A histidine on a strand, neighbored by an arginine and a lysine, marked this site on a bacterial PTS EIIA type-2 domain-containing protein, the target of a 94-residue minibinder. Every structure and outcome here came from prediction, with no assay behind it.

Target sequence: MRLKSFKGGYMIKLSRFIEDDLISFDLKEQTKEGIIKELVDLAANSEMVKNKEELLKAVLEREKLVTTGVGYNVAFPHAKTKSVRGVVIAFGRKNEGVDFEAMDRKPVHLFFLIAAPEDAIGAHLNVMAKLSFLMKNEKNRNKLLKAKYKEDLIEVLDSDE

Starting binder: MSEEKLKKLVEKAEKEVKKALKEVVKKAEPILKKTSISAKRKSEGIYELILKIGGKKRIIEIKIDESLSPDTIINVLADYMIDELKKALEEEEE

Modelled complex:
């Protein structure tokens, strides 16, 4: 089968959104809501976040409607919200895994929190699509499960596989 | 994506969104009972989401990368459905 890509959809370099203070390789919380709060705390290190409490509320509200635990031990908690002035991406790893009520009923270890302004039509969907494409690749997931440094994450995010 | 696979993903997303909204917004139940959602493919990656809400028809064009996992596609569909259903609920209050 010949592979066709959306050049416009996957030309964004996600590593441009990642800084050290938006990354945790050792999330501490033991519950789904706790993990989301911890990820929002990470995201709030970005100057793009105007209101951390509003962001937390928006992500929790979205997550309650349909889980973002999409399989492969990965989740994409996300929201469109007025509490950010631009796209924010935070990464977290829960080494022990957590029950995130994922659709495949397996624990989740890898988290990408995505926040986008309400007027950035489709921005969060484009980011989620690219990240999900990257996470479908087992080699990329394994690299993130063993990652120790930001550079390990950037290598995966800049991958075209 | 085959029309059969698309239909199953749309049905799954609709079921999850309706279940969740009924639990959170009690007054949503009457309009959700009169809601049906379907989709059809227009071209590669371009779909029409067709929502019949309370007897009124809404058609929106959406983008779905067909190579994504089923559960990611369900999330994409759910985001669109949530947006349209919230708009409809706000219109009923006015």
């Amino acid at each position: 089968m010949r592979l066709k890509s959306f050049k416009g959809g996957y030309m964004i370099k996600l590593s441009r959104f990642i800084e050290d203070d938006l990354i945790s390789f050792d999330l501490k919380e033991q519950t789904k809501e706790g993990i989301i709060k911890e990820l929002v705390d990470l995201a709030a290190n970005s100057e793009m976040v105007k209101n951390k409490e509003e962001l937390l509320k928006a992500v929790l509200e979205r997550e309650k409607l349909v889980t973002t635990g999409v399989g492969y031990n990965v989740a994409f908690p996300h929201a469109k919200t007025k509490s950010v002035r631009g796209v924010v991406i935070a990464f977290g790893r829960k080494n022990e895994g957590v029950d995130f009520e994922a659709m495949d009923r397996k624990p989740v270890h890898l988290f990408f929190l995505i926040a986008a302004p309400e007027d950035a039509i489709g921005a969060h969907l484009n980011v989620m699509a690219k990240l999900s494409f990257l996470m479908k690749n087992e080699k990329n997931r394994n690299k993130l499960l063993k990652a120790k440094y930001k550079e390990d994450l950037i290598e995966v995010l800049d991958s075209d596989e | 994506m085959s029309e059969e696979k698309l239909k199953k993903l749309v049905e799954k997303a609709e079921k999850e969104v309706k279940k969740a909204l009924k639990e959170v917004v009690k007054k949503a139940e009457p309009i959700l009972k009169k809601t049906s959602i379907s989709a059809k493919r227009k071209s590669e990656g371009i779909y029409e989401l067709i929502l019949k809400i309370g007897g009124k028809k809404r058609i929106i064009e959406i983008k779905i990368d067909e190579s994504l996992s089923p559960d990611t596609i369900i999330n994409v569909l759910a985001d669109y459905m949530i947006d349209e259903l919230k708009k409809a609920l706000e219109e009923e209050e006015e």

The binder's third helix lay across the site, with N75, D79 and D83 facing the target's R62, H78 and K80. Each step mutated the template, the best design up to that point.

## Step 1: E16D

In simulations, the E16D variant was predicted to bind about as favorably as the template, which was kept. Both side chains, on the binder's first helix, only grazed target L65 and V66, so shortening the acid probably cost little.

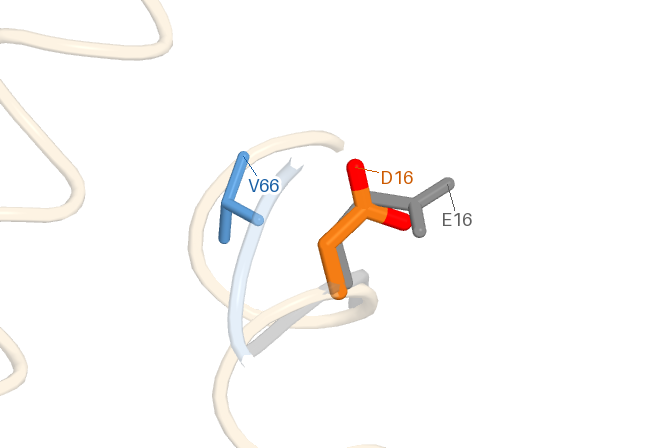
E16D beside target V66, with the old side chain gray, the new one orange and target residues blue. Throughout, dashed lines are the polar contacts of just the one model drawn; the text follows the consensus of the predictions, so the two can differ.

## Step 2: A78Y

The binder bearing A78Y was predicted to engage the target far less tightly than the template. A78, on the third helix, had rested against target V66, and the variant could not be placed reliably. A tyrosine ring probably needed more room than a methyl group's niche offered.

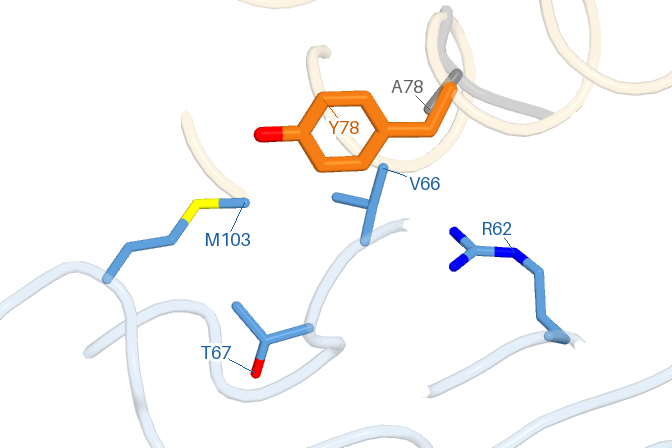
A78Y laid onto the earlier pose, near target R62, V66, T67 and M103.

## Step 3: E44R, T72S, D83Y

With E44R, T72S and D83Y together, predicted binding deteriorated. Loop residue E44 had no steady contact, but T72 had hydrogen-bonded to target S132, and D83 had formed a salt bridge with target K80. The variant's placement was uncertain. Losing the charge pair was a plausible cause, though no mutation was isolated.

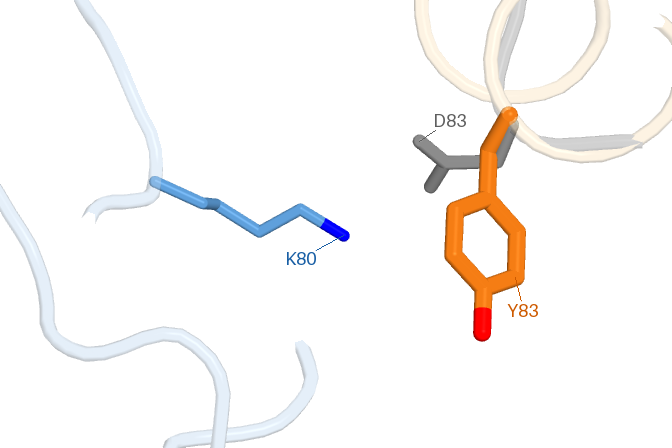
D83Y laid onto the earlier pose, beside target K80.

## Step 4: L21V

The L21V variant was computed to bind about as well as the template and was not adopted. The shorter side chain gave up a marginal contact between the first helix and target L65, which apparently contributed little.

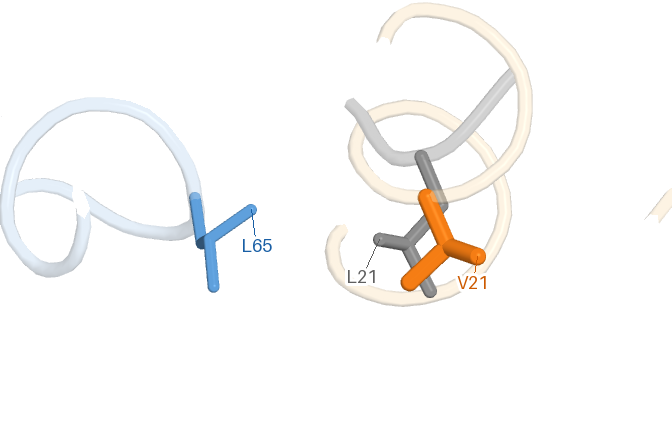
L21V beside target L65.

## Step 5: D71K

The binder carrying D71K was predicted to engage the target far more tightly, and became the template. Near the start of the third helix, the aspartate had lain against target V70 and M103. Lysine kept both contacts and reached target D104. Removing a negative charge near that acid may have relieved repulsion, and lysine's flexible chain probably suited the two nonpolar neighbors.

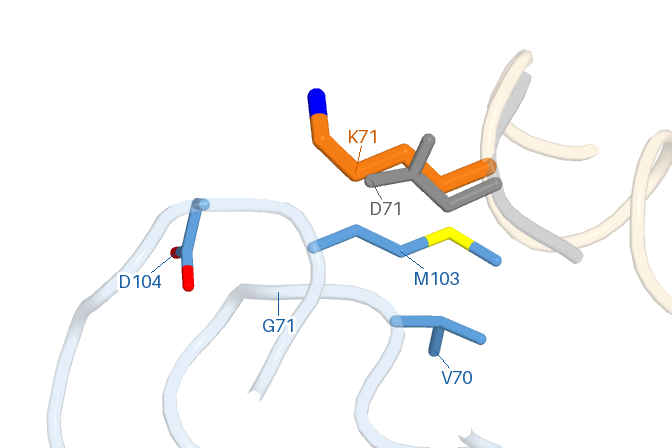
D71K among target V70, G71, M103 and D104.

## Step 6: E16I, K63P, L68Q

For E16I, K63P and L68Q combined, computed binding fell sharply. I16 settled against target V66, and P63, on the third strand, met target F6 where lysine had made no steady contact. In the loop, L68 had touched target A129, S132 and F133, whereas Q68 kept only S132. Binder T72 also lost its hydrogen bond to S132. That weakened edge may have mattered, but no single mutation could be blamed.

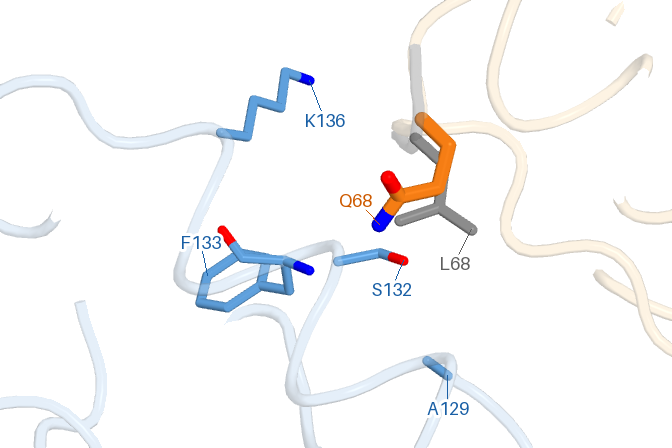
L68Q near target A129, S132, F133 and K136.

## Step 7: K63P, L68Q, K71G

In simulations, the variant with K63P, L68Q and K71G was predicted to bind more favorably, and all three were carried forward. P63 now met target L3 and L125, Q68 held A129 and S132, and binder S69 gained a hydrogen bond to target Y72. G71 gave up D104 and only brushed V70 and M103.

K63P and L68Q had also appeared in step 6, so their value seemed to depend on the accompanying mutation. Glycine may have let the neighboring loop settle, but it was not tested alone.

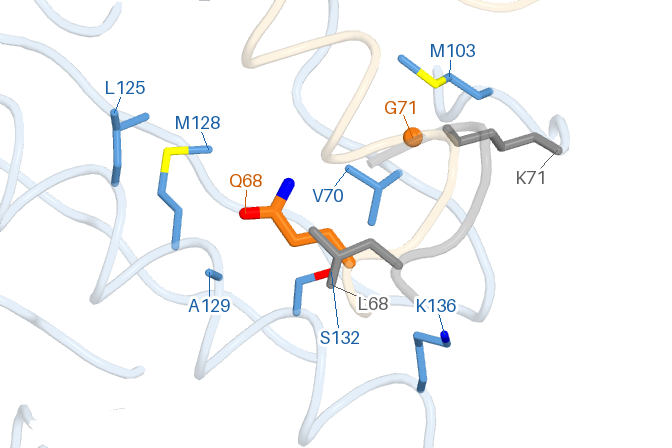
L68Q and K71G with target V70, M103, L125, M128, A129, S132 and K136.

## Step 8: L21M

The binder bearing L21M was expected to engage the target more tightly, and became the template. Methionine skimmed target L65 just as leucine had, while binder P63 lost its contact with target L3. The contacts did not explain the gain.

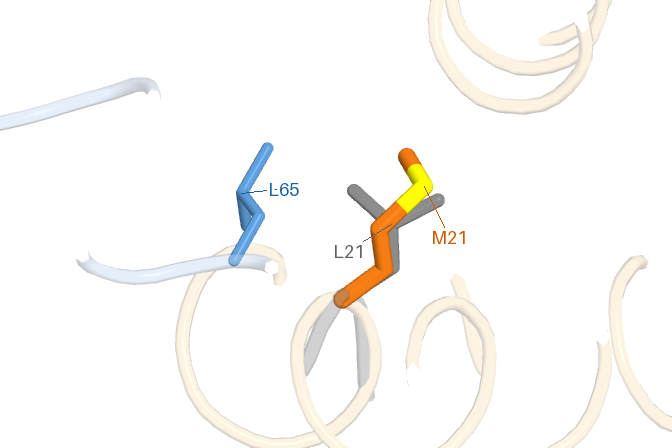
L21M beside target L65.

## Step 9: Q68I, N75P, D79E

With Q68I, N75P and D79E, predicted binding deteriorated severely, and no dependable arrangement emerged. Q68 had touched target A129 and S132, N75 had hydrogen-bonded to R62 and the T67 backbone, and D79 had bonded to R62 and H78. Proline cannot supply asparagine's hydrogen bonds and tends to distort helices, while glutamate puts the charge farther out. Either could have disrupted this network.

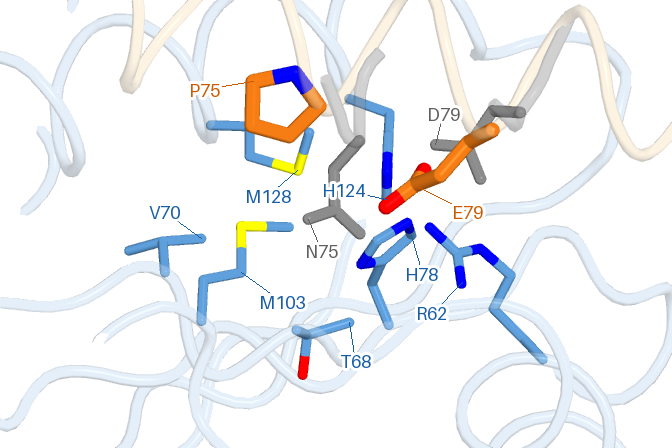
N75P and D79E laid onto the earlier pose, among target R62, T68, V70, H78, M103, H124 and M128.

## Step 10: T72V

The T72V variant was predicted to bind less favorably than the template. Valine, similar in shape to threonine, still touched target S132 and added V70, but had no hydroxyl to bond with the serine. Binder S69 also lost its backbone hydrogen bond to S132. Although Q68 gained a bond there, the threonine hydroxyl appeared worth more than extra nonpolar contact.

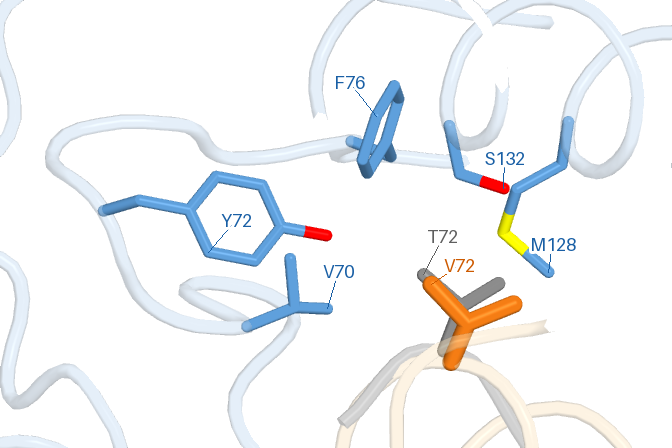
T72V among target V70, Y72, F76, M128 and S132.

## Step 11: E16I, S38T, M81Y

The binder bearing E16I, S38T and M81Y was predicted to engage the target less tightly. I16 again firmed up contact with target V66, while positions 38, on the first strand, and 81, on the third helix, had no steady target contact before or after. Binder D65 and S69 lost contacts with target A129, S132 and K136, perhaps through an indirect shift that could not be assigned to one mutation.

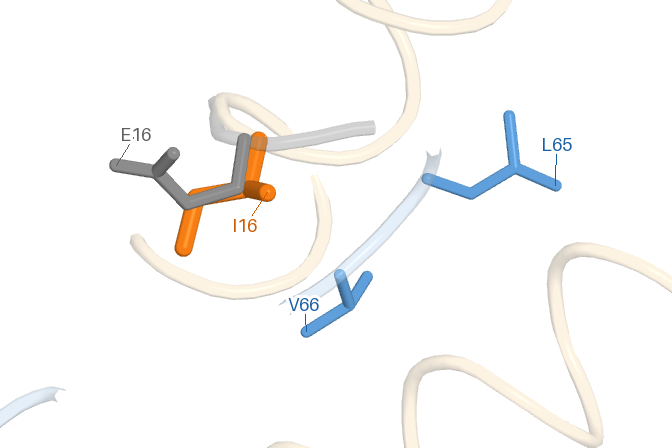
E16I beside target L65 and V66.

## Step 12: E16I, V25D, T72V

For E16I, V25D and T72V together, computed binding declined. I16 rested on target V66, loop position 25 stayed clear of the target, and V72 again traded the S132 hydrogen bond for contact with V70. T72V alone had produced a setback, so it might have accounted for this one.

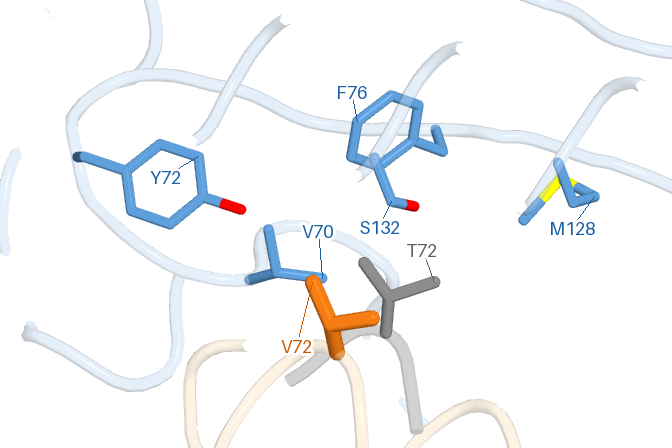
T72V with target V70, Y72, F76, M128 and S132.

## Step 13: G71I

In simulations, the G71I variant was predicted to bind far less favorably than the template. Isoleucine pressed against target V70 and M103, which glycine had only brushed, and the binder shifted. K86 gained a salt bridge to target E118, but the binder's loop lost contacts with A129 and S132. Since lysine had been accommodated here earlier, the trouble was probably stiff, branched bulk near the backbone rather than size alone.

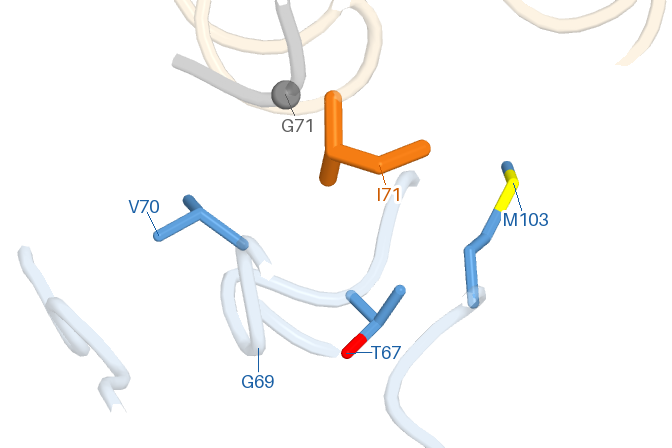
G71I near target T67, G69, V70 and M103.

## Step 14: I74L

The binder carrying I74L was predicted to hold the target much less tightly. Both isomers touched target M103 from the third helix, but with leucine, binder N75 lost contact with target H78, and the loop's bonds to S132 rearranged. The different branching may have reseated the helix, though the contacts only partly explained so large a drop.

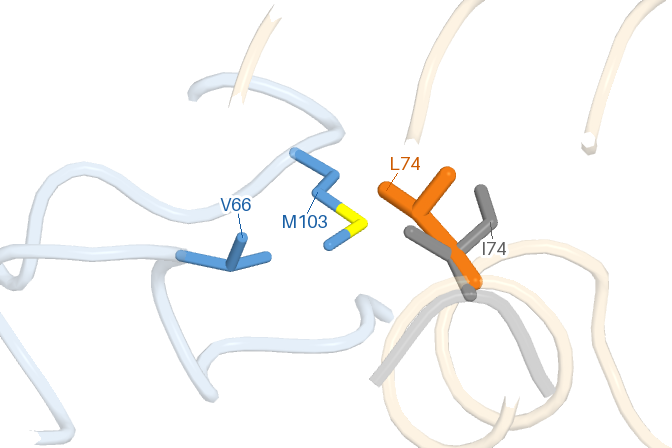
I74L beside target V66 and M103.

## Step 15: Q68L, D79N, D83W

With Q68L, D79N and D83W, modelled binding worsened greatly. L68 exchanged target A129 for F133. N79 hydrogen-bonded to target R62 and H78 but lacked the charge for a salt bridge, and W83 hardly reached K80. Losing both charge pairs was the likeliest cause, although their shares could not be separated.

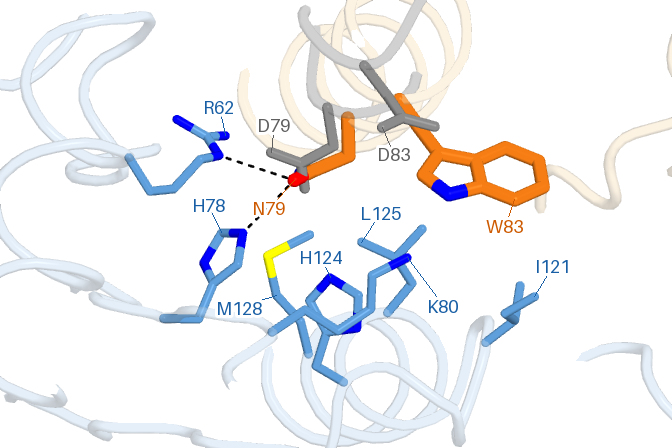
D79N and D83W among target R62, H78, K80, I121, H124, L125 and M128.

## Step 16: I82L

The I82L variant was computed to bind far less favorably. Leucine preserved the third helix's contact with target L65, and binder N75 and D79 even gained contacts, but D65 and S69 lost their hold on target A129, S132 and K136. A small change in shape may have tilted the binder away from that end of the site.

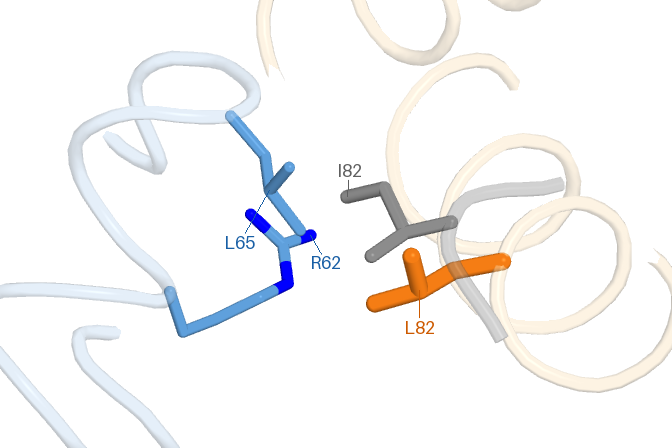
I82L beside target R62 and L65.

## Step 17: D79M

The binder bearing D79M was expected to engage the target far less tightly, and its position on the target was unresolved. Methionine could replace neither the salt bridge to target R62 nor the hydrogen bond to H78. This single mutation supported the inference that these polar partners called for aspartate.

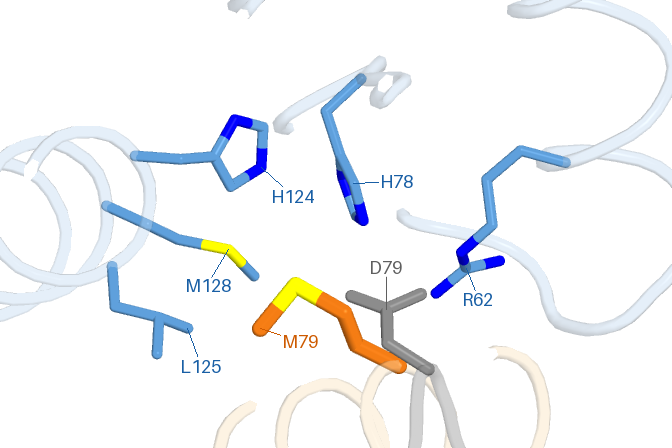
D79M laid onto the earlier pose, near target R62, H78, H124, L125 and M128.

## Step 18: N75Y

With N75Y, predicted binding deteriorated steeply, leaving no trustworthy model of the complex. Asparagine had fitted against target T68 and H78 while hydrogen-bonding to R62 and the T67 backbone. Tyrosine was probably too large for that space, with its hydroxyl too far out to make the same bonds.

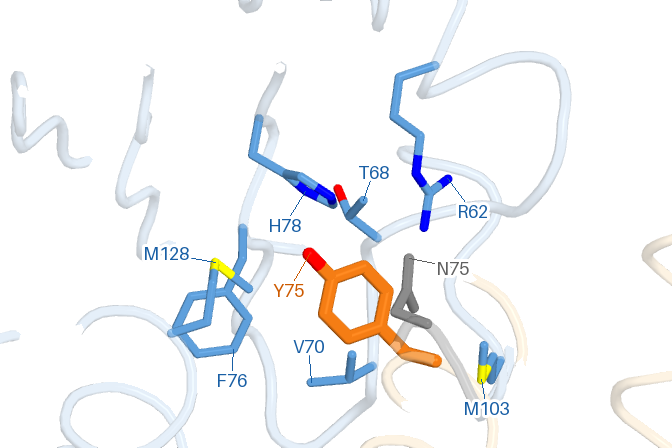
N75Y laid onto the earlier pose, among target R62, T68, V70, F76, H78, M103 and M128.

## The design and the site

The best design came from step 8 and differed from the start by L21M, K63P, L68Q and D71G. It was predicted to bind far better than the starting binder, with a confidently modelled interface.

Final binder: MSEEKLKKLVEKAEKEVKKAMKEVVKKAEPILKKTSISAKRKSEGIYELILKIGGKKRIIEIPIDESQSPGTIINVLADYMIDELKKALEEEEE

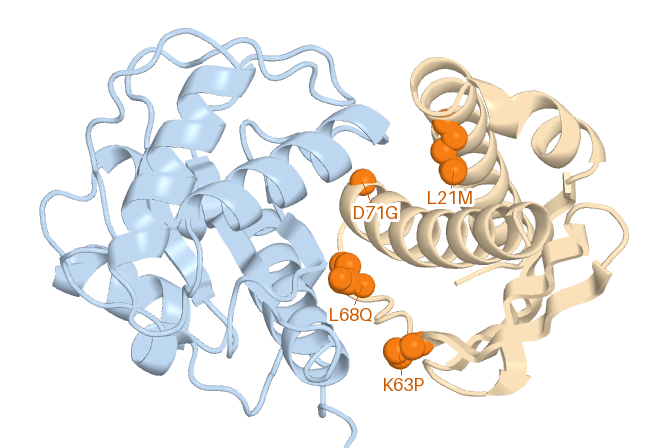
The final complex, with the target pale blue, the binder pale orange and side chains that differ from the start as orange spheres.

The predictions favored a compact polar core on the binder's third helix: N75 for target R62 and the T67 backbone, D79 for R62 and H78, and T72's hydroxyl for S132. D83 paired with target K80, although it was never mutated alone. Around that core they favored a close nonpolar fit, with a small A78 against target V66 and isoleucines at 74 and 82 against M103 and L65.

At binder position 71, they preferred lysine to aspartate, and glycine when accompanied by P63 and Q68. The loop's contacts with target A129, S132 and K136 appeared worth protecting, as many weaker variants lost some of them. The first helix was more tolerant, with methionine preferred at 21 for unclear reasons. The changes to avoid, on these predictions, were aromatic bulk at 75 or 78, isoleucine at 71, leucine at 74 or 82, and nonpolar replacements for T72 or D79.